# Side chains at the interface of a minibinder and a DUF3775 protein

The starting design is a 70-residue minibinder that lays two helices against a largely helical site on its target, a DUF3775 domain-containing protein.

Target sequence: MNAALQSAQHEWDNRQPDEPDDGEAERIWIDNATEDLLRGVGVEFKRHVHPKQSVTFEQFAGAVDEHLSTLLLWSAESGSVLGRLYLAARAGWKSEGQAAAAEILDDDDKLRELARTLLEPLAKDALIAEAEAAE

Starting design: SIKNISDERLKEIFDLLFEAYEKSKYKKIVYLYFGRVIEFFMEQLKDSPKKIEIAKAARKKLDDEYAELN

A model of the two together, with the target as the first chain:
């Protein structure tokens, strides 16, 4: 009785984590689609009876461009990434200059975050489309 | 302000940016990003013909290097 009750309560308490099969599959789809976008390839899919859905590379490039515009909009503060790049170049600080340049052009975490923001709303439908295609 | 940068410092900035581009794993998106950065510098430096020439040379180098990958 008590062991069965504790087991049932444990399963109830963990029921939402056991539902992450959907969440785990969503994360995998998002990660794979993110890699496609980073390599310059858009993603698309179609559920039965629904319009085609996609995130094109052009949409991703547009999100990256908007982010860059924000980075470059405010360069008057000494802490801005552009300001740090300028100071490093002026001072001959090679390591600091390399870090600032990478932050501007090659911030992998930020690029993946931008891709995820575009992909996350589509993930459930993408998995449904995959299941429909496998029928 | 970037407008008071010497020609030599501007070239150093582009060298640093090229190093980041050349090390990047995802050339296509970083190429577009680097192009936007060069355009930003051209706008900031539009009153300095020599610095505009430096930025144009950087743009041409970027386009040439990207074309070699494709």
């Amino acid at each position: 009785m008590n062991a069965a009750l504790q087991s049932a309560q444990h399963e109830w308490d963990n029921r939402q984590p056991d539902e992450p099969d959907d969440g785990e599959a969503e994360r995998i789809w998002i990660d794979n689609a993110t890699e496609d976008l980073l390599r310059g390839v858009g993603v698309e899919f179609k559920r039965h009876v629904h319009p085609k859905q996609s995130v094109t590379f052009e949409q991703f490039a547009g999100a990256v461009d908007e982010h860059l515009s924000t980075l470059l909009l405010w360069s008057a503060e000494s802490g801005s990434v552009l300001g740090r790049l300028y100071l490093a170049a002026r001072a001959g600080w090679k390591s600091e200059g390399q870090a600032a340049a990478a932050e501007i052009l090659d911030d992998d975490d930020k690029l993946r975050e931008l891709a995820r923001t575009l992909l996350e709303p589509l993930a459930k439908d993408a998995l449904i489309a995959e299941a429909e295609a496998a029928e | 302000s970037i407008k008071n940068i010497s020609d030599e410092r501007l070239k150093e900035i582009f060298d640093l940016l090229f190093e980041a581009y050349e090390k990047s794993k995802y050339k296509k998106i970083v190429y577009l990003y680097f192009g936007r950065v060069i355009e930003f510098f051209m706008e900031q430096l539009k009153d300095s013909p020599k610095k505009i020439e430096i930025a144009k040379a950087a743009r041409k180098k970027l386009d040439d290097e990207y074309a070699e990958l494709n």

Binder helix 1 sets Ile13, Leu16, Leu17 and Ala20 against a mostly nonpolar surface that includes target Leu85, Ala89, Ala101 and Leu105. Helix 2 runs from target Phe57 past Val64 and Leu68 to Leu82, with binder Arg36 forming a salt bridge to target Asp65. Between the helices, binder Tyr26 hydrogen-bonds to target Glu35 and Arg112.

All structures and binding outcomes here are predicted, not measured. Each variant is made from and compared with the current lead, the best design so far.

## 1. Leu16Met

Binder Leu16, in helix 1, rests against target Leu85, Gly97 and Gln98. With methionine, the prediction is about level, and the starting design remains the current lead. The new side chain trades target Gln98 for Ala89, suggesting that either nonpolar residue can cover this patch.

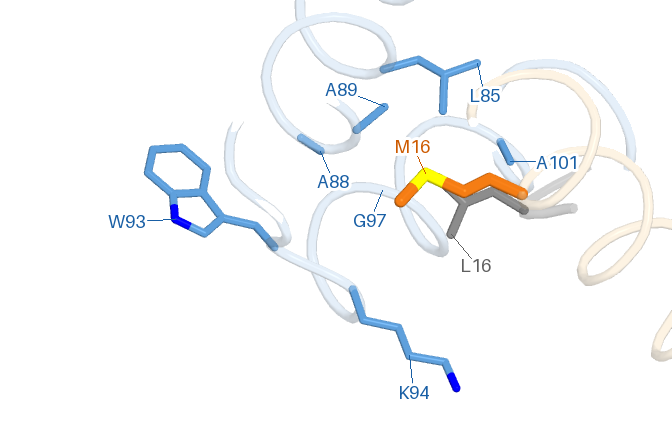
Leu16Met near target Leu85, Ala89 and Gly97, with the old side chain gray, the new one orange and target residues blue. Throughout, dashed lines are the polar contacts of just the one model drawn; the text goes by what most predictions agree on, which may be fewer bonds.

## 2. Ile29Met

In helix 2, binder Ile29 sits among target Phe57, Phe60, Ala61, Val64 and Leu111. The methionine variant comes out behind in the prediction. It loses Leu111 while keeping the other neighbors, so a flexible, unbranched chain may fill this hydrophobic pocket less snugly.

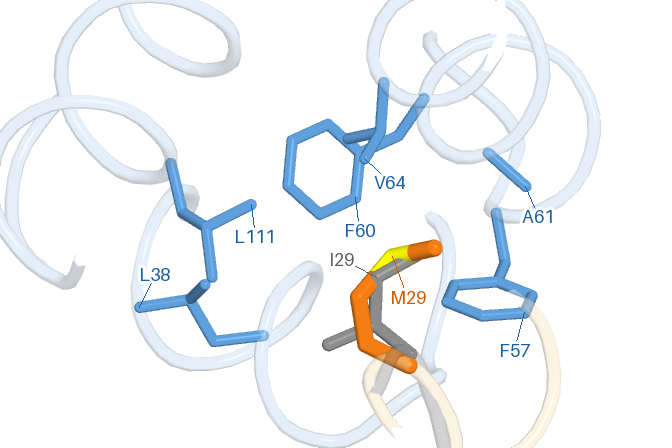
Ile29Met among target Phe57, Phe60, Val64 and Leu111.

## 3. Glu12Trp

Glu12, in binder helix 1, only grazes target Ala89. Tryptophan brings a predicted gain, and this variant becomes the current lead. Its indole ring lies against target Ala88 and Ala89 and the adjoining loop residues Gly92, Trp93 and Lys94. Covering this additional surface with a broad ring probably explains the gain, even though binder Leu16 loses contact with target Leu85.

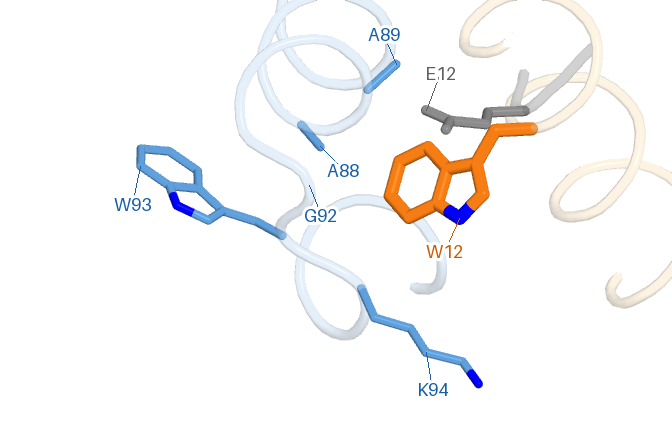
Glu12Trp beside target Ala88, Ala89, Gly92, Trp93 and Lys94.

## 4. Arg9Asp

In the current lead, Arg9 of helix 1 touches target Ala89 and hydrogen-bonds to its backbone. Reversing the charge leaves predicted binding essentially unchanged, and arginine stays. Aspartate keeps the contact without the hydrogen bond, which suggests that the bond contributes little.

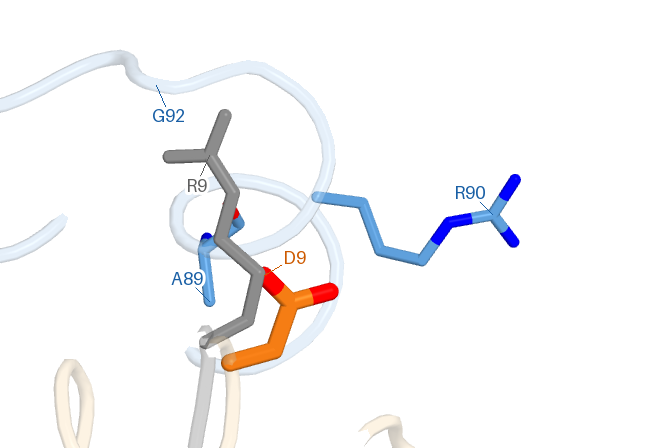
Arg9Asp near target Ala89, Arg90 and Gly92.

## 5. Leu17Tyr

Binder Leu17 points from helix 1 onto target Ala101 and Leu105. Tyrosine causes a large predicted loss. It reaches target Leu85 and Ile104 as well, but binder Ile13, Ala20 and Phe41 lose their respective contacts with target Leu85, Ala101 and Leu82. The bulky, polar-tipped ring probably crowds a closely fitted hydrophobic region: a residue can gain contacts at its neighbors' expense.

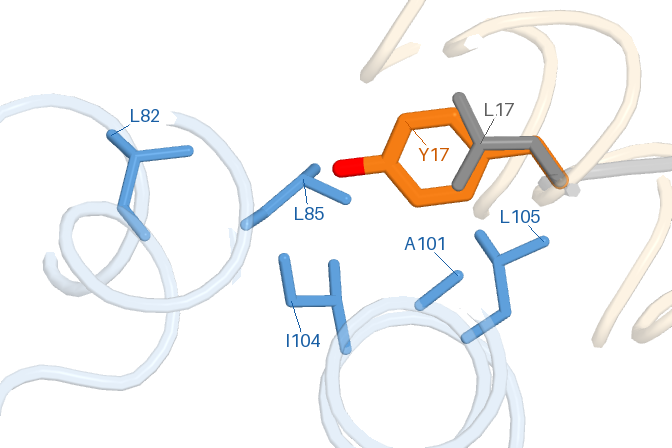
Leu17Tyr among target Leu85, Ala101, Ile104 and Leu105.

## 6. Ile5Val

Ile5, in the binder's opening loop, leans on target Tyr86. Shortening it to valine makes no appreciable difference in the prediction, so the current lead stands. Valine only brushes target Tyr86 and Arg90, implying that close contact here is dispensable.

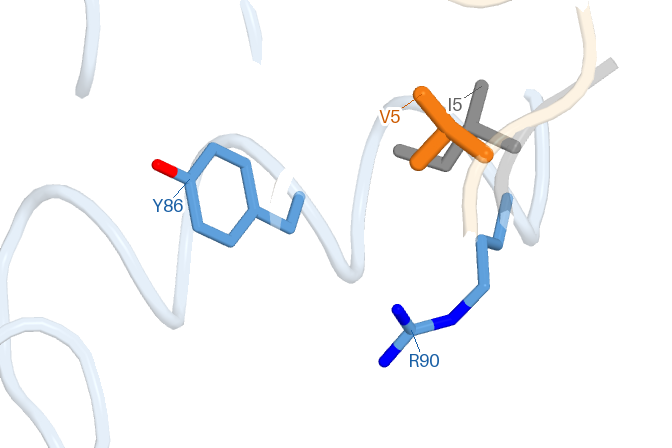
Ile5Val beside target Tyr86 and Arg90.

## 7. Trp12Leu

Binder Trp12 covers target Ala88, Ala89 and the loop from Gly92 to Lys94. Substituting leucine gives a predicted loss. It makes only glancing contact with Ala89, and binder Leu16 regaining target Leu85 does not compensate. Hydrophobicity alone seems insufficient without the indole's reach.

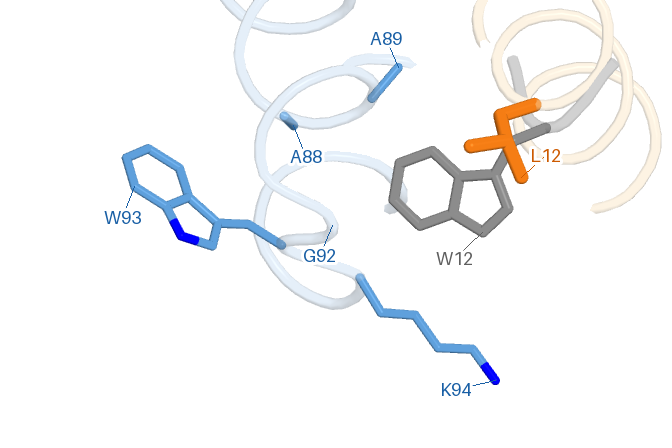
Trp12Leu near target Ala88, Ala89 and Trp93.

## 8. Phe41Trp

From helix 2, binder Phe41 contacts target Leu82 and Tyr86. The tryptophan variant roughly ties in the prediction and is not carried forward. Its ring exchanges Leu82 for target Leu85 and hydrogen-bonds to Tyr86, while helix 1 gives up some contact with target Gln98 and Ala101. These changes may cancel out.

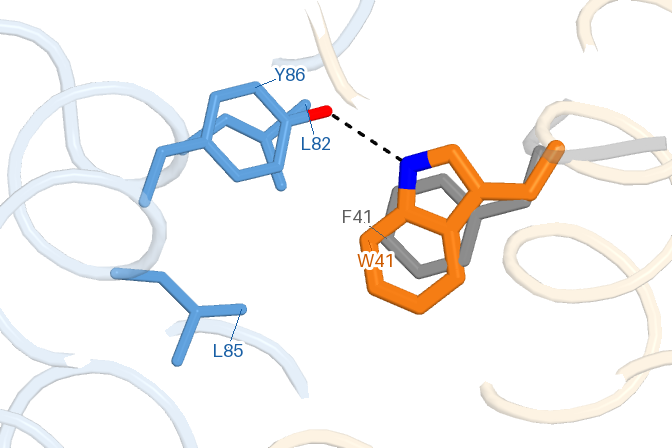
Phe41Trp beside target Leu82, Leu85 and Tyr86.

## 9. Ser1Ile

At the binder's N-terminus, Ser1 lightly touches target Tyr86 and Arg90. The prediction puts isoleucine behind. The larger side chain does settle against Tyr86, so the contacts leave this loss unexplained.

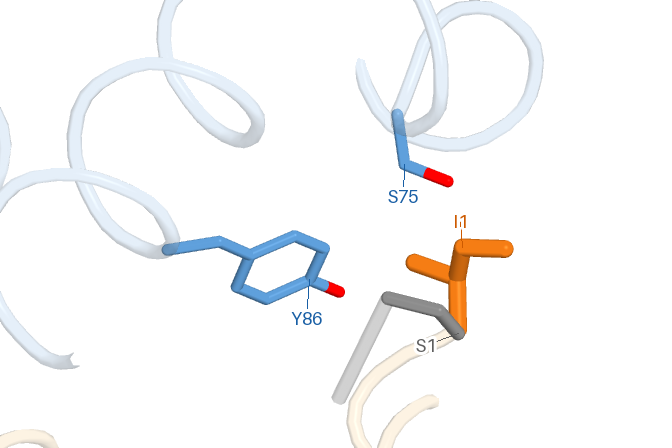
Ser1Ile near target Ser75 and Tyr86.

## 10. Trp12Lys

Lysine replaces binder Trp12, whose ring spans target Ala88, Ala89 and the neighboring loop. The result is a predicted loss. Like glutamate and leucine, lysine scarcely reaches Ala89 and leaves the loop uncovered. A long, flexible chain appears to be no substitute for a broad, flat ring.

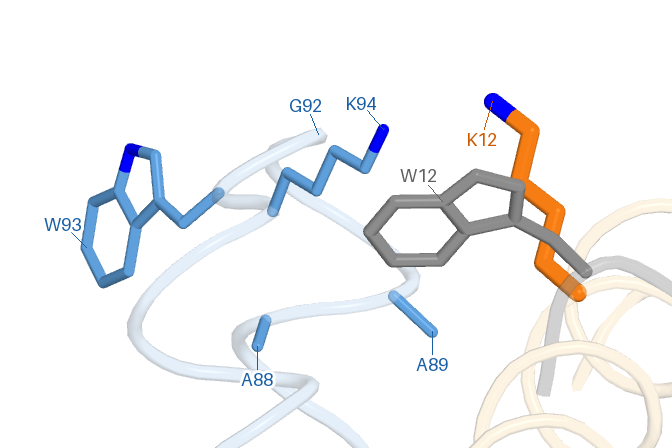
Trp12Lys beside target Ala89, Gly92, Trp93 and Lys94.

## 11. Phe41Arg

This substitution puts arginine where binder Phe41 meets target Leu82 and Tyr86. It comes out far behind in the prediction. Arginine keeps both neighbors and hydrogen-bonds to Tyr86, while binder Arg36 loses its hydrogen bond to target Ser69. Since tryptophan is tolerated, the likely cost is placing a charge in largely nonpolar surroundings.

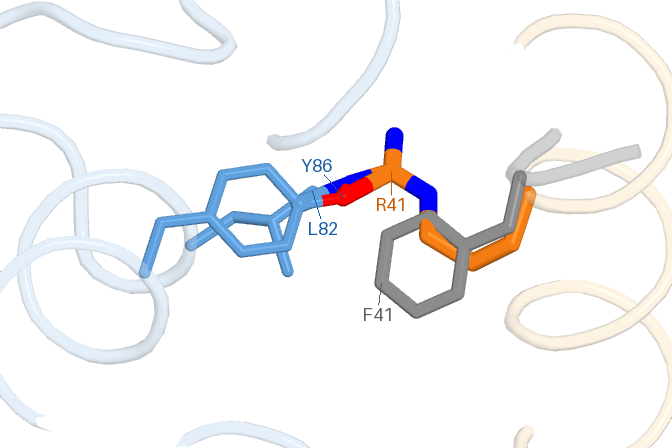
Phe41Arg next to target Leu82 and Tyr86.

## 12. Lys25Arg

Binder Lys25, in the loop between the helices, lies near the positively charged target Arg112. Arginine is about neutral in the prediction, and lysine is retained. The like charges remain close, so any repulsion presumably persists.

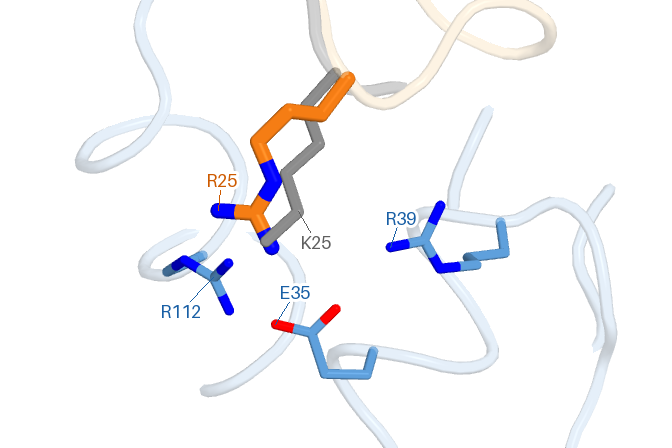
Lys25Arg near target Glu35, Arg39 and Arg112.

## 13. Phe34Met

Phe34, in binder helix 2, presses against target Leu105. A predicted loss follows the change to methionine. It still touches Leu105, so the contacts offer no clear cause, though a rigid ring may support the local packing better.

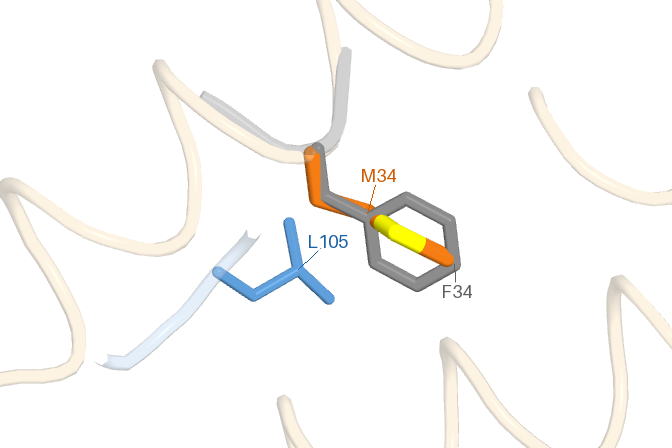
Phe34Met beside target Leu105.

## 14. Tyr33Lys

Binder Tyr33, also in helix 2, lies against target Val64, Leu68 and Leu105. Lysine comes out ahead in the prediction and joins Trp12 in the current lead. It preserves those contacts and adds hydrogen bonds to the backbone of target Ile104 and Leu105.

These two residues end a target helix, where carbonyl oxygens lack their usual helical partners. Lysine probably suits the site because its hydrocarbon stem can cross the nonpolar surface while its charged tip caps the helix.

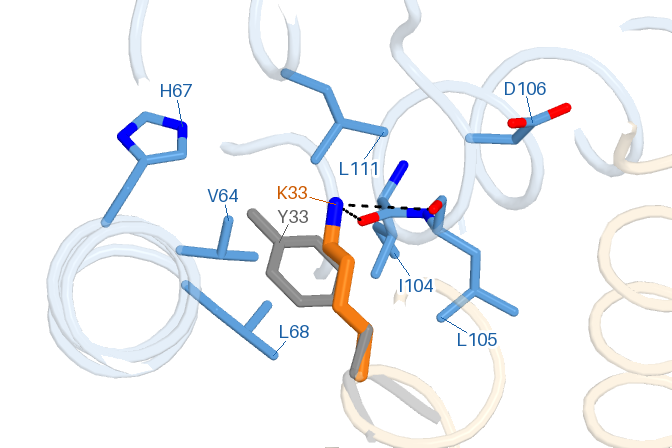
Tyr33Lys among target Val64, Leu68, Ile104 and Leu105.

## 15. Ile13Leu

In helix 1, binder Ile13 contacts target Leu85, Tyr86 and Ala89. Predicted binding holds about steady with leucine, which is not adopted. It loses Tyr86 and binder Trp12 loses target Ala88, but binder Leu16 recovers target Leu85. The surface seems able to absorb this modest repacking.

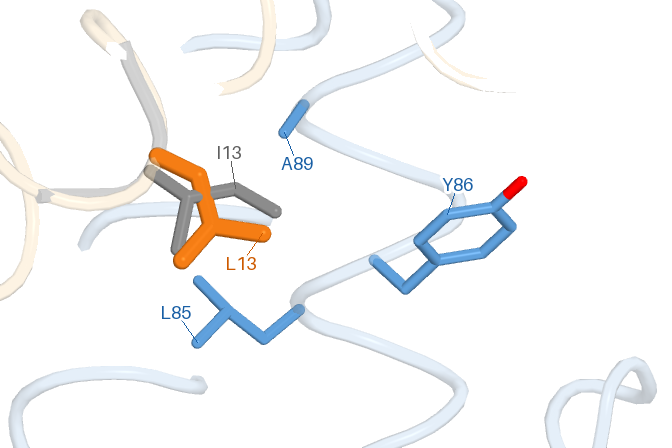
Ile13Leu beside target Leu85, Tyr86 and Ala89.

## 16. Ile29Phe

Phenylalanine takes the place of binder Ile29 in the pocket of target Phe57, Phe60, Ala61, Val64 and Leu111. The predicted loss is large. The ring touches the same residues, although binder Tyr26 loses contact with target Arg39. Taken with the methionine variant, this suggests that the pocket prefers isoleucine's compact, branched shape.

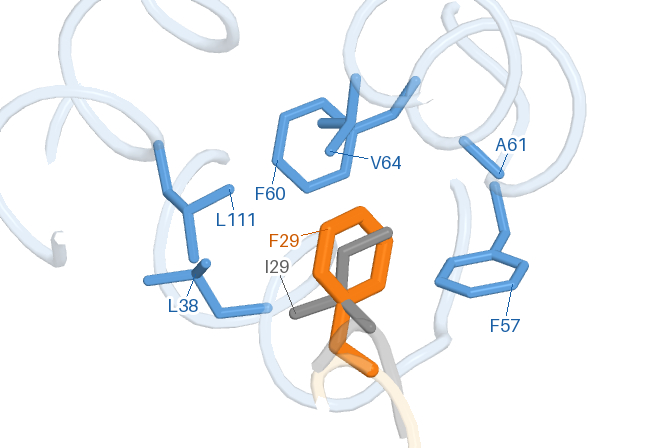
Ile29Phe among target Phe57, Phe60, Ala61, Val64 and Leu111.

## 17. Glu19Ser

Binder Glu19, in helix 1, rests on target Gln98 and hydrogen-bonds to it. The serine variant is about even in the prediction, leaving the current lead in place. Serine makes no consistent target contact, so the bond seems to matter little, perhaps because water can satisfy both partners.

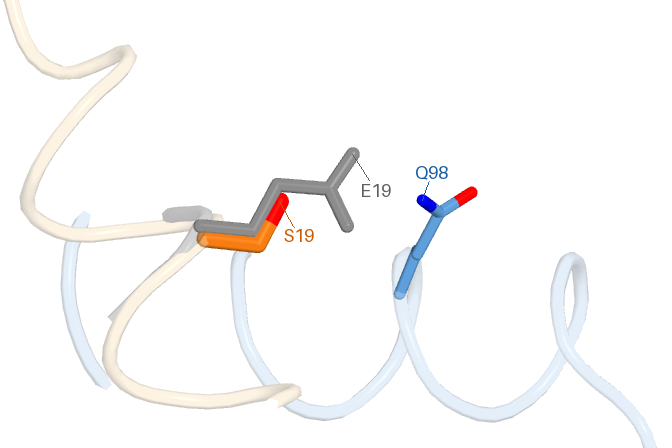
Glu19Ser near target Gln98.

## The final design and what the target wants

The best design overall is variant 14, carrying Glu12Trp/Tyr33Lys. It shows a large predicted gain over the start, and its interface is modelled with confidence.

Final design: SIKNISDERLKWIFDLLFEAYEKSKYKKIVYLKFGRVIEFFMEQLKDSPKKIEIAKAARKKLDDEYAELN

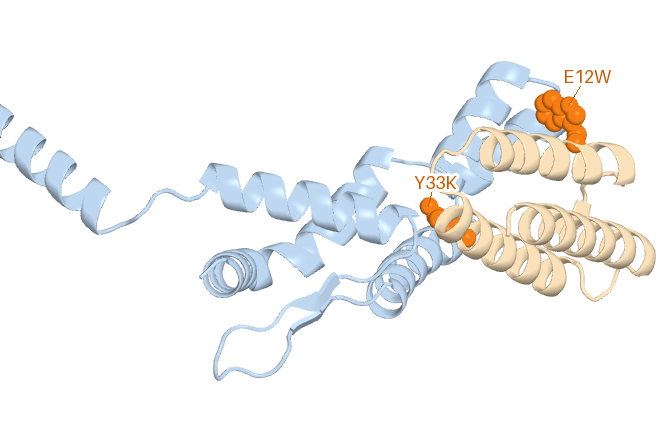
The final complex, with the target pale blue, the binder pale orange and the Glu12Trp/Tyr33Lys side chains as orange spheres.

The predictions favor tryptophan at binder position 12, covering the target loop around Trp93, and lysine at 33, combining nonpolar contact with hydrogen bonds to the backbone of target Ile104 and Leu105. In the hydrophobic core they favor binder Leu17 against target Ala101 and Leu105, binder Ile29 in the pocket by target Phe57, and binder Phe34 against target Leu105. Binder position 41 fares better with an aromatic ring than with arginine, although it is not among the final model's contacts. Binder Tyr26 and Arg36 supply polar interactions, but no variant tests them.

Binder positions 5, 9, 13, 16, 19 and 25 tolerate the substitution tried at each. The predictions argue most strongly against tyrosine at 17, phenylalanine at 29 and arginine at 41, and also against isoleucine at 1, methionine at 29 or 34, and leucine or lysine at 12. Overall, they favor preserving the core's close fit while reaching out to uncovered target surface and free backbone carbonyls.